Editing an antibody Fv against a glutathione S-transferase family protein

The site posed a mixed chemical problem: leucines and tyrosines that suit a nonpolar partner lay among charged side chains and backbone groups that need hydrogen bonds. The target was a glutathione S-transferase family protein from Gammaproteobacteria, possibly a single domain of it. All structures and outcomes here were computed, not measured.

Target sequence: MSTTLYGSSSTASLVVHWLLIELGIEHELVLLDFDRREHKAADYLALNPAGRVPTLRIDGLLLTEAAAIALYLADRHPEAGLLPAVGNPASGW

Starting Fv: VH: EVQLVESGGGLVQPGGSLRLSCAASGFSSGYSYYHWVRQAPGKGLEWVAYILTDGSQTSYADSVKGRFTISADTSKNTAYLQMNSLRAEDTAVYYCARTRDGYLPPYATLWLDPIPYWGQGTLVTVSS VL: DIQMTQSPSSLSASVGDRVTITCRASQSIFHDLAWYQQKPGKAPKLLIYSASKLQSGVPSRFSGSRSGTDFTLTISSLQPEDFATYYCQQYLSVPLTFGQGTKVEIK

Folding the sequences together gives this model.
Amino acid sequence: MSTTLYGSSSTASLVVHWLLIELGIEHELVLLDFDRREHKAADYLALNPAGRVPTLRIDGLLLTEAAAIALYLADRHPEAGLLPAVGNPASGW
Amino acid sequence: EVQLVESGGGLVQPGGSLRLSCAASGFSSGYSYYHWVRQAPGKGLEWVAYILTDGSQTSYADSVKGRFTISADTSKNTAYLQMNSLRAEDTAVYYCARTRDGYLPPYATLWLDPIPYWGQGTLVTVSS
Amino acid sequence: DIQMTQSPSSLSASVGDRVTITCRASQSIFHDLAWYQQKPGKAPKLLIYSASKLQSGVPSRFSGSRSGTDFTLTISSLQPEDFATYYCQQYLSVPLTFGQGTKVEIK
Repeated sequence: MSTTLYGSSSTASLVVHWLLIELGIEHELVLLDFDRREHKAADYLALNPAGRVPTLRIDGLLLTEAAAIALYLADRHPEAGLLPAVGNPASGW
Repeated sequence: EVQLVESGGGLVQPGGSLRLSCAASGFSSGYSYYHWVRQAPGKGLEWVAYILTDGSQTSYADSVKGRFTISADTSKNTAYLQMNSLRAEDTAVYYCARTRDGYLPPYATLWLDPIPYWGQGTLVTVSS
Repeated sequence: DIQMTQSPSSLSASVGDRVTITCRASQSIFHDLAWYQQKPGKAPKLLIYSASKLQSGVPSRFSGSRSGTDFTLTISSLQPEDFATYYCQQYLSVPLTFGQGTKVEIK
């Protein structure tokens, strides 16, 4: 259906955003303002009860934790060969 | 071609019970939600309940909680709504609806999606 | 619970008219809003998802927009087959809730 990344300026959110761009996945970006505590607001907590970023809504799924998101995207897009660059800390991630 | 066919509606007295069925065809073996949505005569749409296709997650509207039970049989690709202690205000057309199928990896949660697939509805009338 | 308030409850319009229907959420739902069309005796049909995205097979005269918690469905040039009742629906959280509906009638 649609793809939305909920994030901030954090490194984890930036990695996921970079992956969406590299994979050519059309998406919307919702930036949460931590100074205004938007990551703890009722609307965001409905998506991610831990109140953390990133959260990716894709393919009817909610994915939290950047590593899990990267694995999902790599599994769904094997043509891009992303695992050593993103999902493998031993490769010098 | 995807299709949802409801059955089991009818006339019942207050306090009675009915069991609705929703037979799904044309869907893959993936994960999605069955929904029941009802519409009283001349009124709007009201969400009733959902179930994940494997039966592992359910949710109910407050108006039916404790009286209605949603279930699914993955081997038959069918969802059910057991309606007990029926009241006059339960009179409605009951639609079965379903989100698209998806893959559910162990690190993900299926989330609520818009509902593209709808059956034609089955009428439940609760009257003395 | 998230309440969805639609306006107007009904409207009369002529073929060719631009029609605007609004829906307000009682709290932020991001863009998790769908629009459905329902004709008498028929099941609802999904028109718009994610506030502004057109469902496959839906004519381009339908569009949706969002400003904060206010959502708008627009029909740019009303056609005879567009006389129906329209519902908004939030899908951010349970319970899923619909607006009360807007009936679009021929003038």

Binder residues carry HC (heavy chain) or LC (light chain), and unprefixed residues belong to the target. Numbering is sequential along each chain and follows no antibody scheme. Initially, the binder's CDR-H3 loop lay along target G60 to L63, while LC loops covered the region around target Y6, D43 and L47. Each trial edited the incumbent, the best design so far.

Trial 1. Bearing HC Y103R and LC F30M, the binder was predicted to bind far less strongly, and the incumbent stayed. LC F30 had packed against target Y6, V30, D43, Y44 and L47, whereas HC Y103 only grazed L61. No reliable pose emerged. Flexible methionine may have replaced the ring poorly, although the arginine could also have contributed.

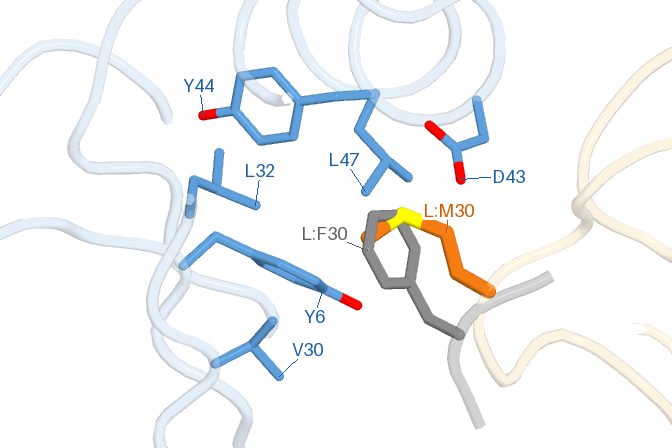
LC F30M beside target Y6, V30, Y44 and L47, with the old side chain gray, the new one orange and target residues blue. Here and below, any dashes link polar atoms that lie close in one sampled model; the text counts only contacts that most of the models share.

Trial 2. The predicted outcome of LC S28F and LC S50D for target engagement was a large loss, and both were dropped. The serines had hydrogen-bonded to target D43 and S2, respectively. The variant could not be placed confidently, but neither new side chain would ordinarily donate a hydrogen bond.

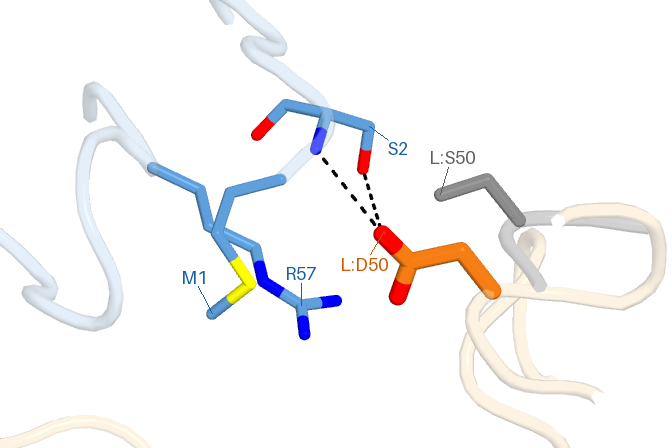
LC S50D with target M1, S2 and R57.

Trial 3. Logged HC P105Y and LC D32Q. Predicted affinity: much worsened, incumbent retained. The proline had rested on target L61 and Y72, and the aspartate had formed a salt bridge with R57. Loosening the loop and removing the charge were both plausible costs, with no dependable structure to distinguish them.

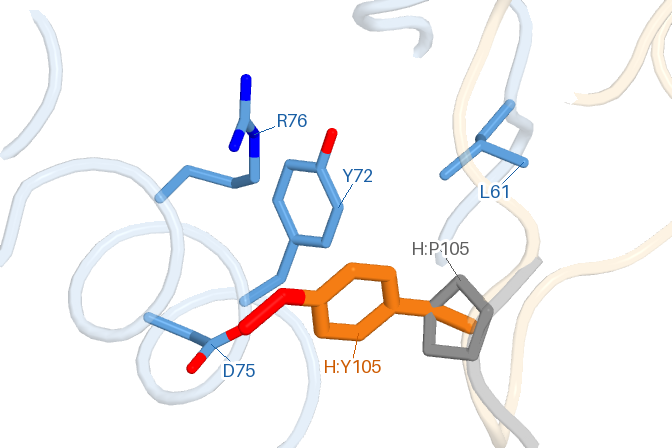
HC P105Y with target L61, Y72, D75 and R76.

Trial 4. In the HC A108M, LC S28Y variant, modelled recognition was far poorer than in the incumbent, which stood. The alanine had fitted against target L61 and L63, and the serine had bonded to D43. Larger side chains may have crowded these spots, though their placement remained uncertain.

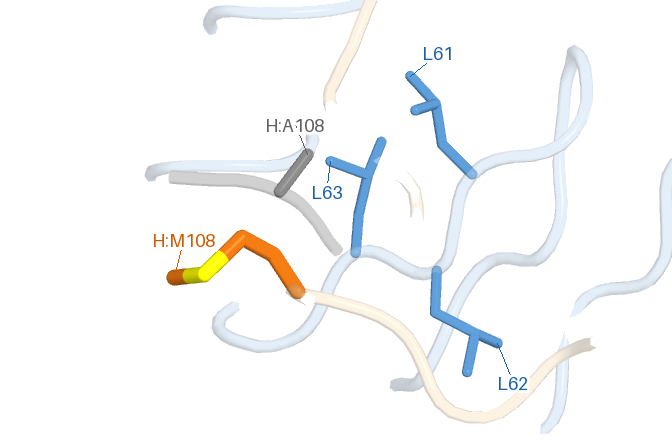
HC A108M, overlaid on the earlier design's pose, with target L61, L62 and L63.

Trial 5. Bearing LC F30G alone, the binder was expected to bind far less strongly, and the edit was discarded. Glycine removed the ring that had spanned target Y6, V30, D43, Y44 and L47, and no convincing complex remained. This isolated edit suggested that covering that largely nonpolar patch mattered greatly.

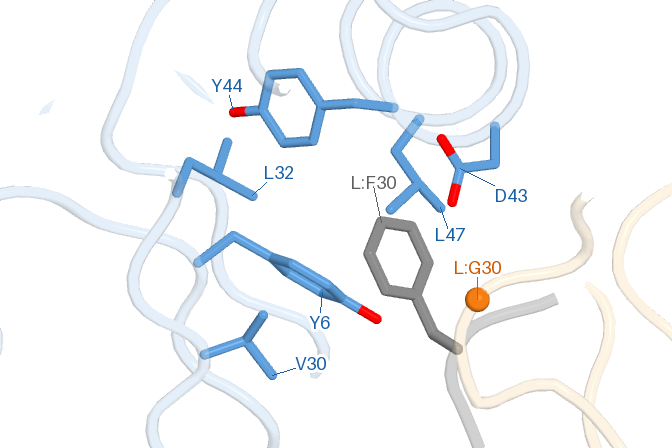
LC F30G with target Y6, V30, D43, Y44 and L47.

Trial 6. For LC D32W with LC L92R, the computed outcome was a large loss of engagement, so neither was kept. Tryptophan removed the charge paired with target R57, while arginine replaced a leucine lying against D43, A46 and L47. The binding geometry was unresolved, leaving excess bulk and misplaced charge as possible causes.

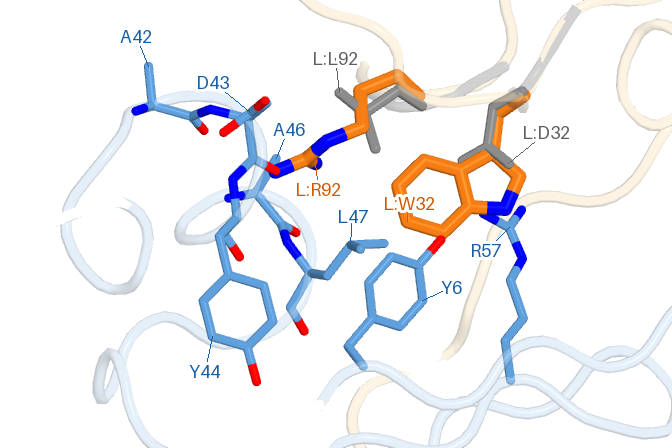
LC L92R and LC D32W, overlaid on the earlier design's pose, with target D43, A46, L47 and R57.

Trial 7. Logged LC S50R and LC L92I. Predicted affinity: sharply worsened, incumbent unchanged. No trustworthy pose was obtained. Arginine may have been too long for the serine's place beside target S2, and isoleucine, branching nearer the backbone, may have fitted the helix at A46 and L47 less well.

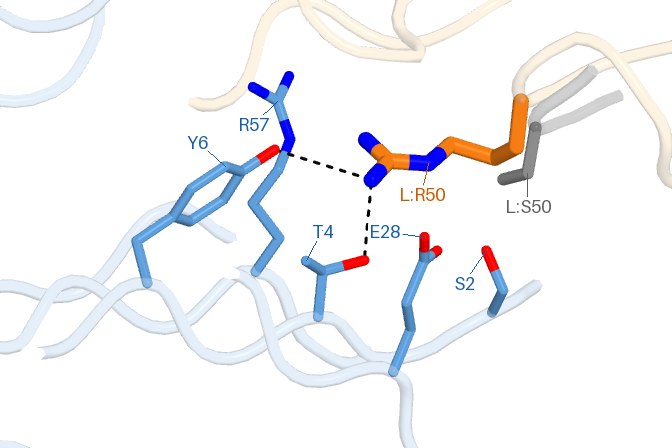
LC S50R with target S2, T4, E28 and R57.

Trial 8. In the LC D32L, LC Y49R variant, predicted recognition about equalled that of the incumbent, which was retained. The leucine gave up the salt bridge to target R57 and only brushed Y6 and L47. The arginine exchanged packing on M1 for a hydrogen bond to S2. Elsewhere, HC A108 lost target L63 and HC P114 lost M1. The salt bridge thus appeared dispensable here, perhaps because the new bond compensated.

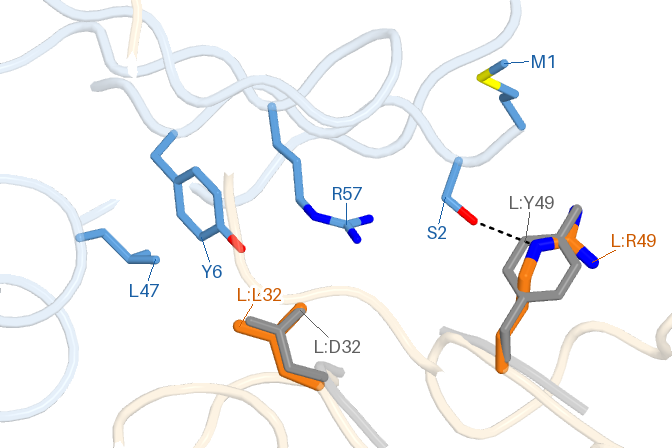
LC Y49R and LC D32L with target M1, S2, Y6, L47 and R57.

Trial 9. Bearing LC F30L and LC L92I, the binder was predicted to bind far less strongly, and both edits were set aside. The original residues had shared target D43 and L47, but the variant found no well-defined pose. Both replacements were hydrophobic, which suggested that this patch also demanded a particular shape.

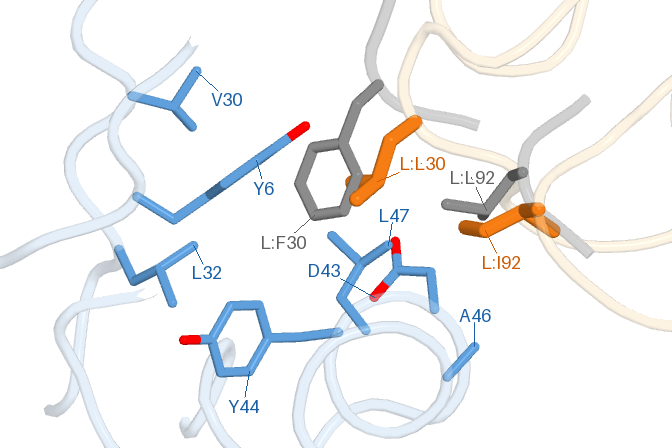
LC F30L and LC L92I with target Y6, D43, Y44, A46 and L47.

Trial 10. The modelled outcome of HC G102V for engagement was an improvement, and the variant became the incumbent. Glycine had made no persistent contact, whereas valine lightly touched target D59, G60 and L61. HC P114 lost its packing on M1. Such faint new contacts hardly explained the gain, although valine may have restricted the loop's flexibility.

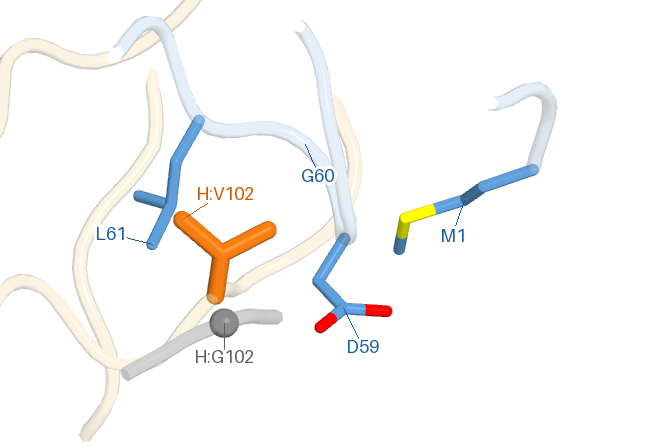
HC G102V with target M1, D59, G60 and L61.

Trial 11. Logged HC W111V and LC H31F. Predicted affinity: improved, both carried forward. In the incumbent, the tryptophan had packed against target R57 and made a backbone hydrogen bond with G60. Valine kept both and added packing on G60, L61 and L62, consistent with a compact, β-branched residue suiting an extended backbone. Phenylalanine traded the histidine's hydrogen bond and packing at target T4 for packing on E28 and V30. HC D113 gained a salt bridge to R57, HC V102 reached M1, and LC Y49 met S2, which lost its bond to LC S50. Neither edit could be credited alone.

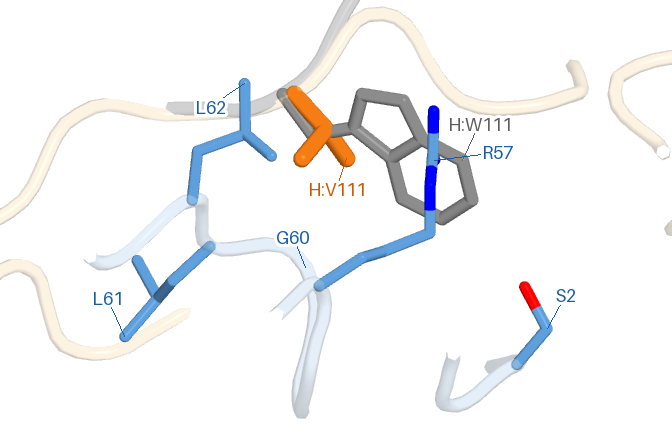
HC W111V with target R57, G60, L61 and L62.

Trial 12. In the LC F30S, LC Y49G variant, computed recognition was far poorer, and the incumbent held. One ring had covered the patch around target Y6 and L47, the other M1 and S2. Removing both probably cost too much buried surface, though no credible pose was available to confirm it.

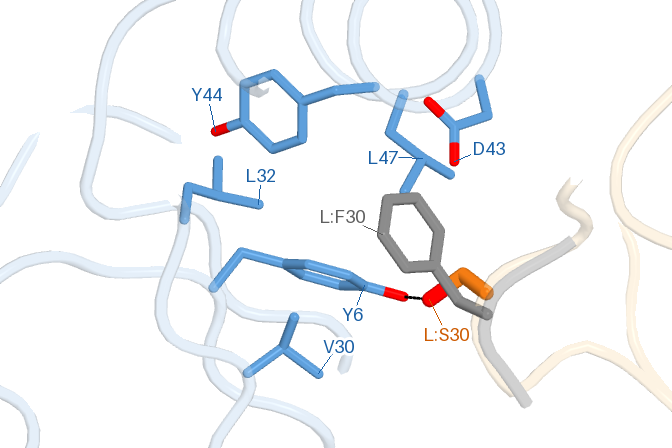
LC F30S with target Y6, V30, D43, Y44 and L47.

Trial 13. Bearing HC L110F and LC Y49H, the binder was expected to bind less strongly, and neither edit survived. Phenylalanine packed against target L61, where leucine had only skimmed G60 and L61. Histidine kept the tyrosine's contact with M1 but lost S2. HC T109 and LC S50 gained hydrogen bonds to the L62 backbone and S2, respectively, while HC V102 left M1. Thinner packing at the target's N-terminus may have outweighed the additions.

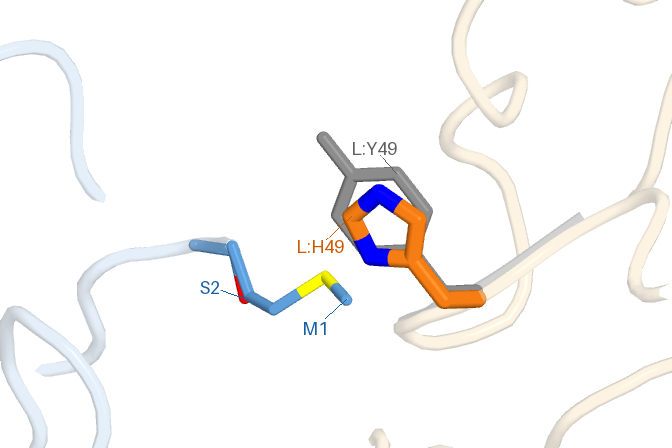
LC Y49H with target M1 and S2.

Trial 14. The predicted outcome of HC Y103R and LC F30L was a loss of engagement, leaving the incumbent in place. Arginine replaced a glancing contact with target L61 by a positive charge near R76, a likely repulsion. Leucine retained Y6, D43 and L47 but missed V30 and Y44, which the ring had reached. HC V102, LC F31 and LC L92 lost packing on M1, E28 and L47, respectively, although LC S50 regained its bond to S2. Either edit could have been responsible.

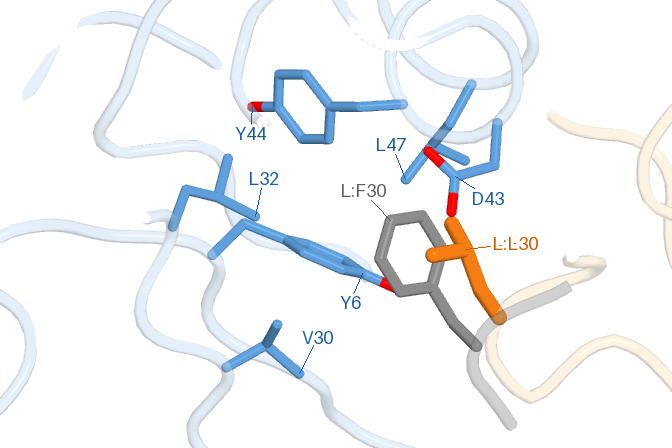
LC F30L with target Y6, V30, D43, Y44 and L47.

Trial 15. Logged HC L110V and HC P114E. Predicted affinity: greatly improved, giving a new incumbent. Valine, like the leucine, scarcely met target G60 and L61. The proline had had no lasting contact, whereas glutamate hydrogen-bonded to the M1 backbone, and LC S50 recovered its bond to S2. A carboxylate suits backbone donors at a chain's start, making glutamate the more visible explanation, but valine might have helped shape the loop.

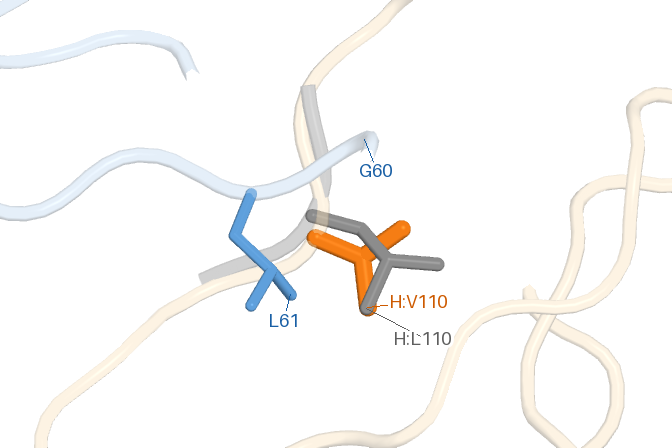
HC L110V with target G60 and L61.

Trial 16. In the HC E114S, LC D32L variant, modelled recognition was poorer than in the incumbent, and both edits were rejected. The shorter serine lost the bond to target M1, and leucine reduced the R57 salt bridge to packing. HC V111 also lost packing on G60, and LC F30 on L47. Since LC D32L had been tolerated in trial 8, the missing glutamate seemed the likelier cause, though the background and partner edit differed.

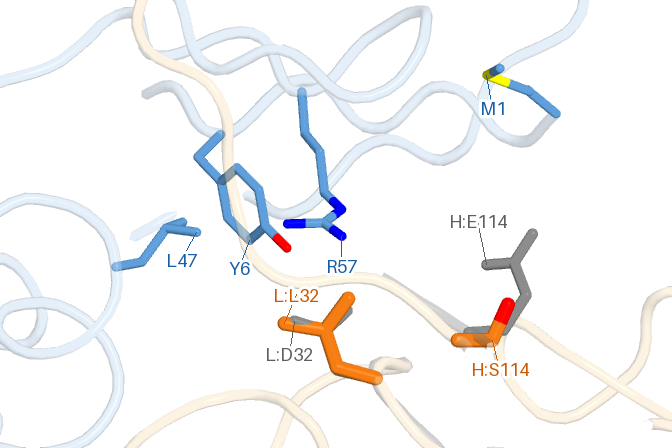
LC D32L and HC E114S with target M1, Y6, L47 and R57.

The best design overall came from trial 15 and was predicted to bind far better than the start, with a confidently modelled interface. It carried HC G102V, HC L110V, HC W111V, HC P114E and LC H31F.

Final Fv: VH: EVQLVESGGGLVQPGGSLRLSCAASGFSSGYSYYHWVRQAPGKGLEWVAYILTDGSQTSYADSVKGRFTISADTSKNTAYLQMNSLRAEDTAVYYCARTRDVYLPPYATVVLDEIPYWGQGTLVTVSS VL: DIQMTQSPSSLSASVGDRVTITCRASQSIFFDLAWYQQKPGKAPKLLIYSASKLQSGVPSRFSGSRSGTDFTLTISSLQPEDFATYYCQQYLSVPLTFGQGTKVEIK

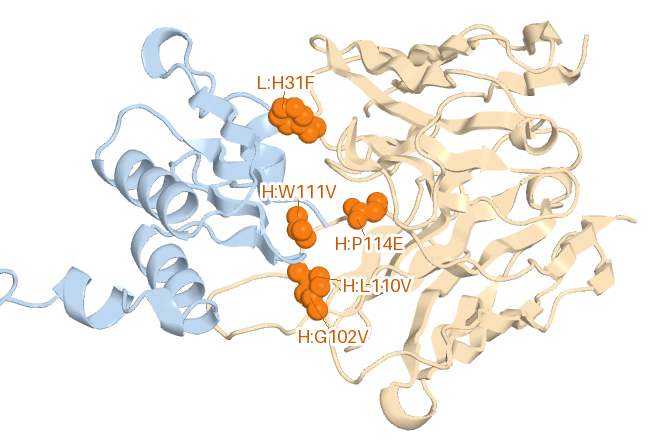
The whole final complex, with the target pale blue, the binder pale orange and side chains differing from the start as orange spheres.

The predictions favored a CDR-H3 lying closely along the target's strand, with backbone hydrogen bonds from HC T109 to L62 and HC V111 to G60. Compact valines suited HC 102, 110 and 111, though only the first was tested alone, while HC P105, HC Y107 and HC A108 covered target L61, L63 and Y72. The clearest preference was for phenylalanine at LC 30, since every variant replacing it fared worse. LC F31, LC L92 and LC Y49 supplied further nonpolar packing.

Around that packing, the favored design had matched polar partners: acids at LC 32 and HC 113 for target R57, glutamate at HC 114 for the M1 backbone, LC K53 for E26 and E28, and small hydrogen-bonding serines at LC 28 and LC 50. Mostly on the evidence of paired edits, the predictions argued against shrinking LC F30, enlarging those serines, reshaping LC L92 or placing a positive charge near target R76.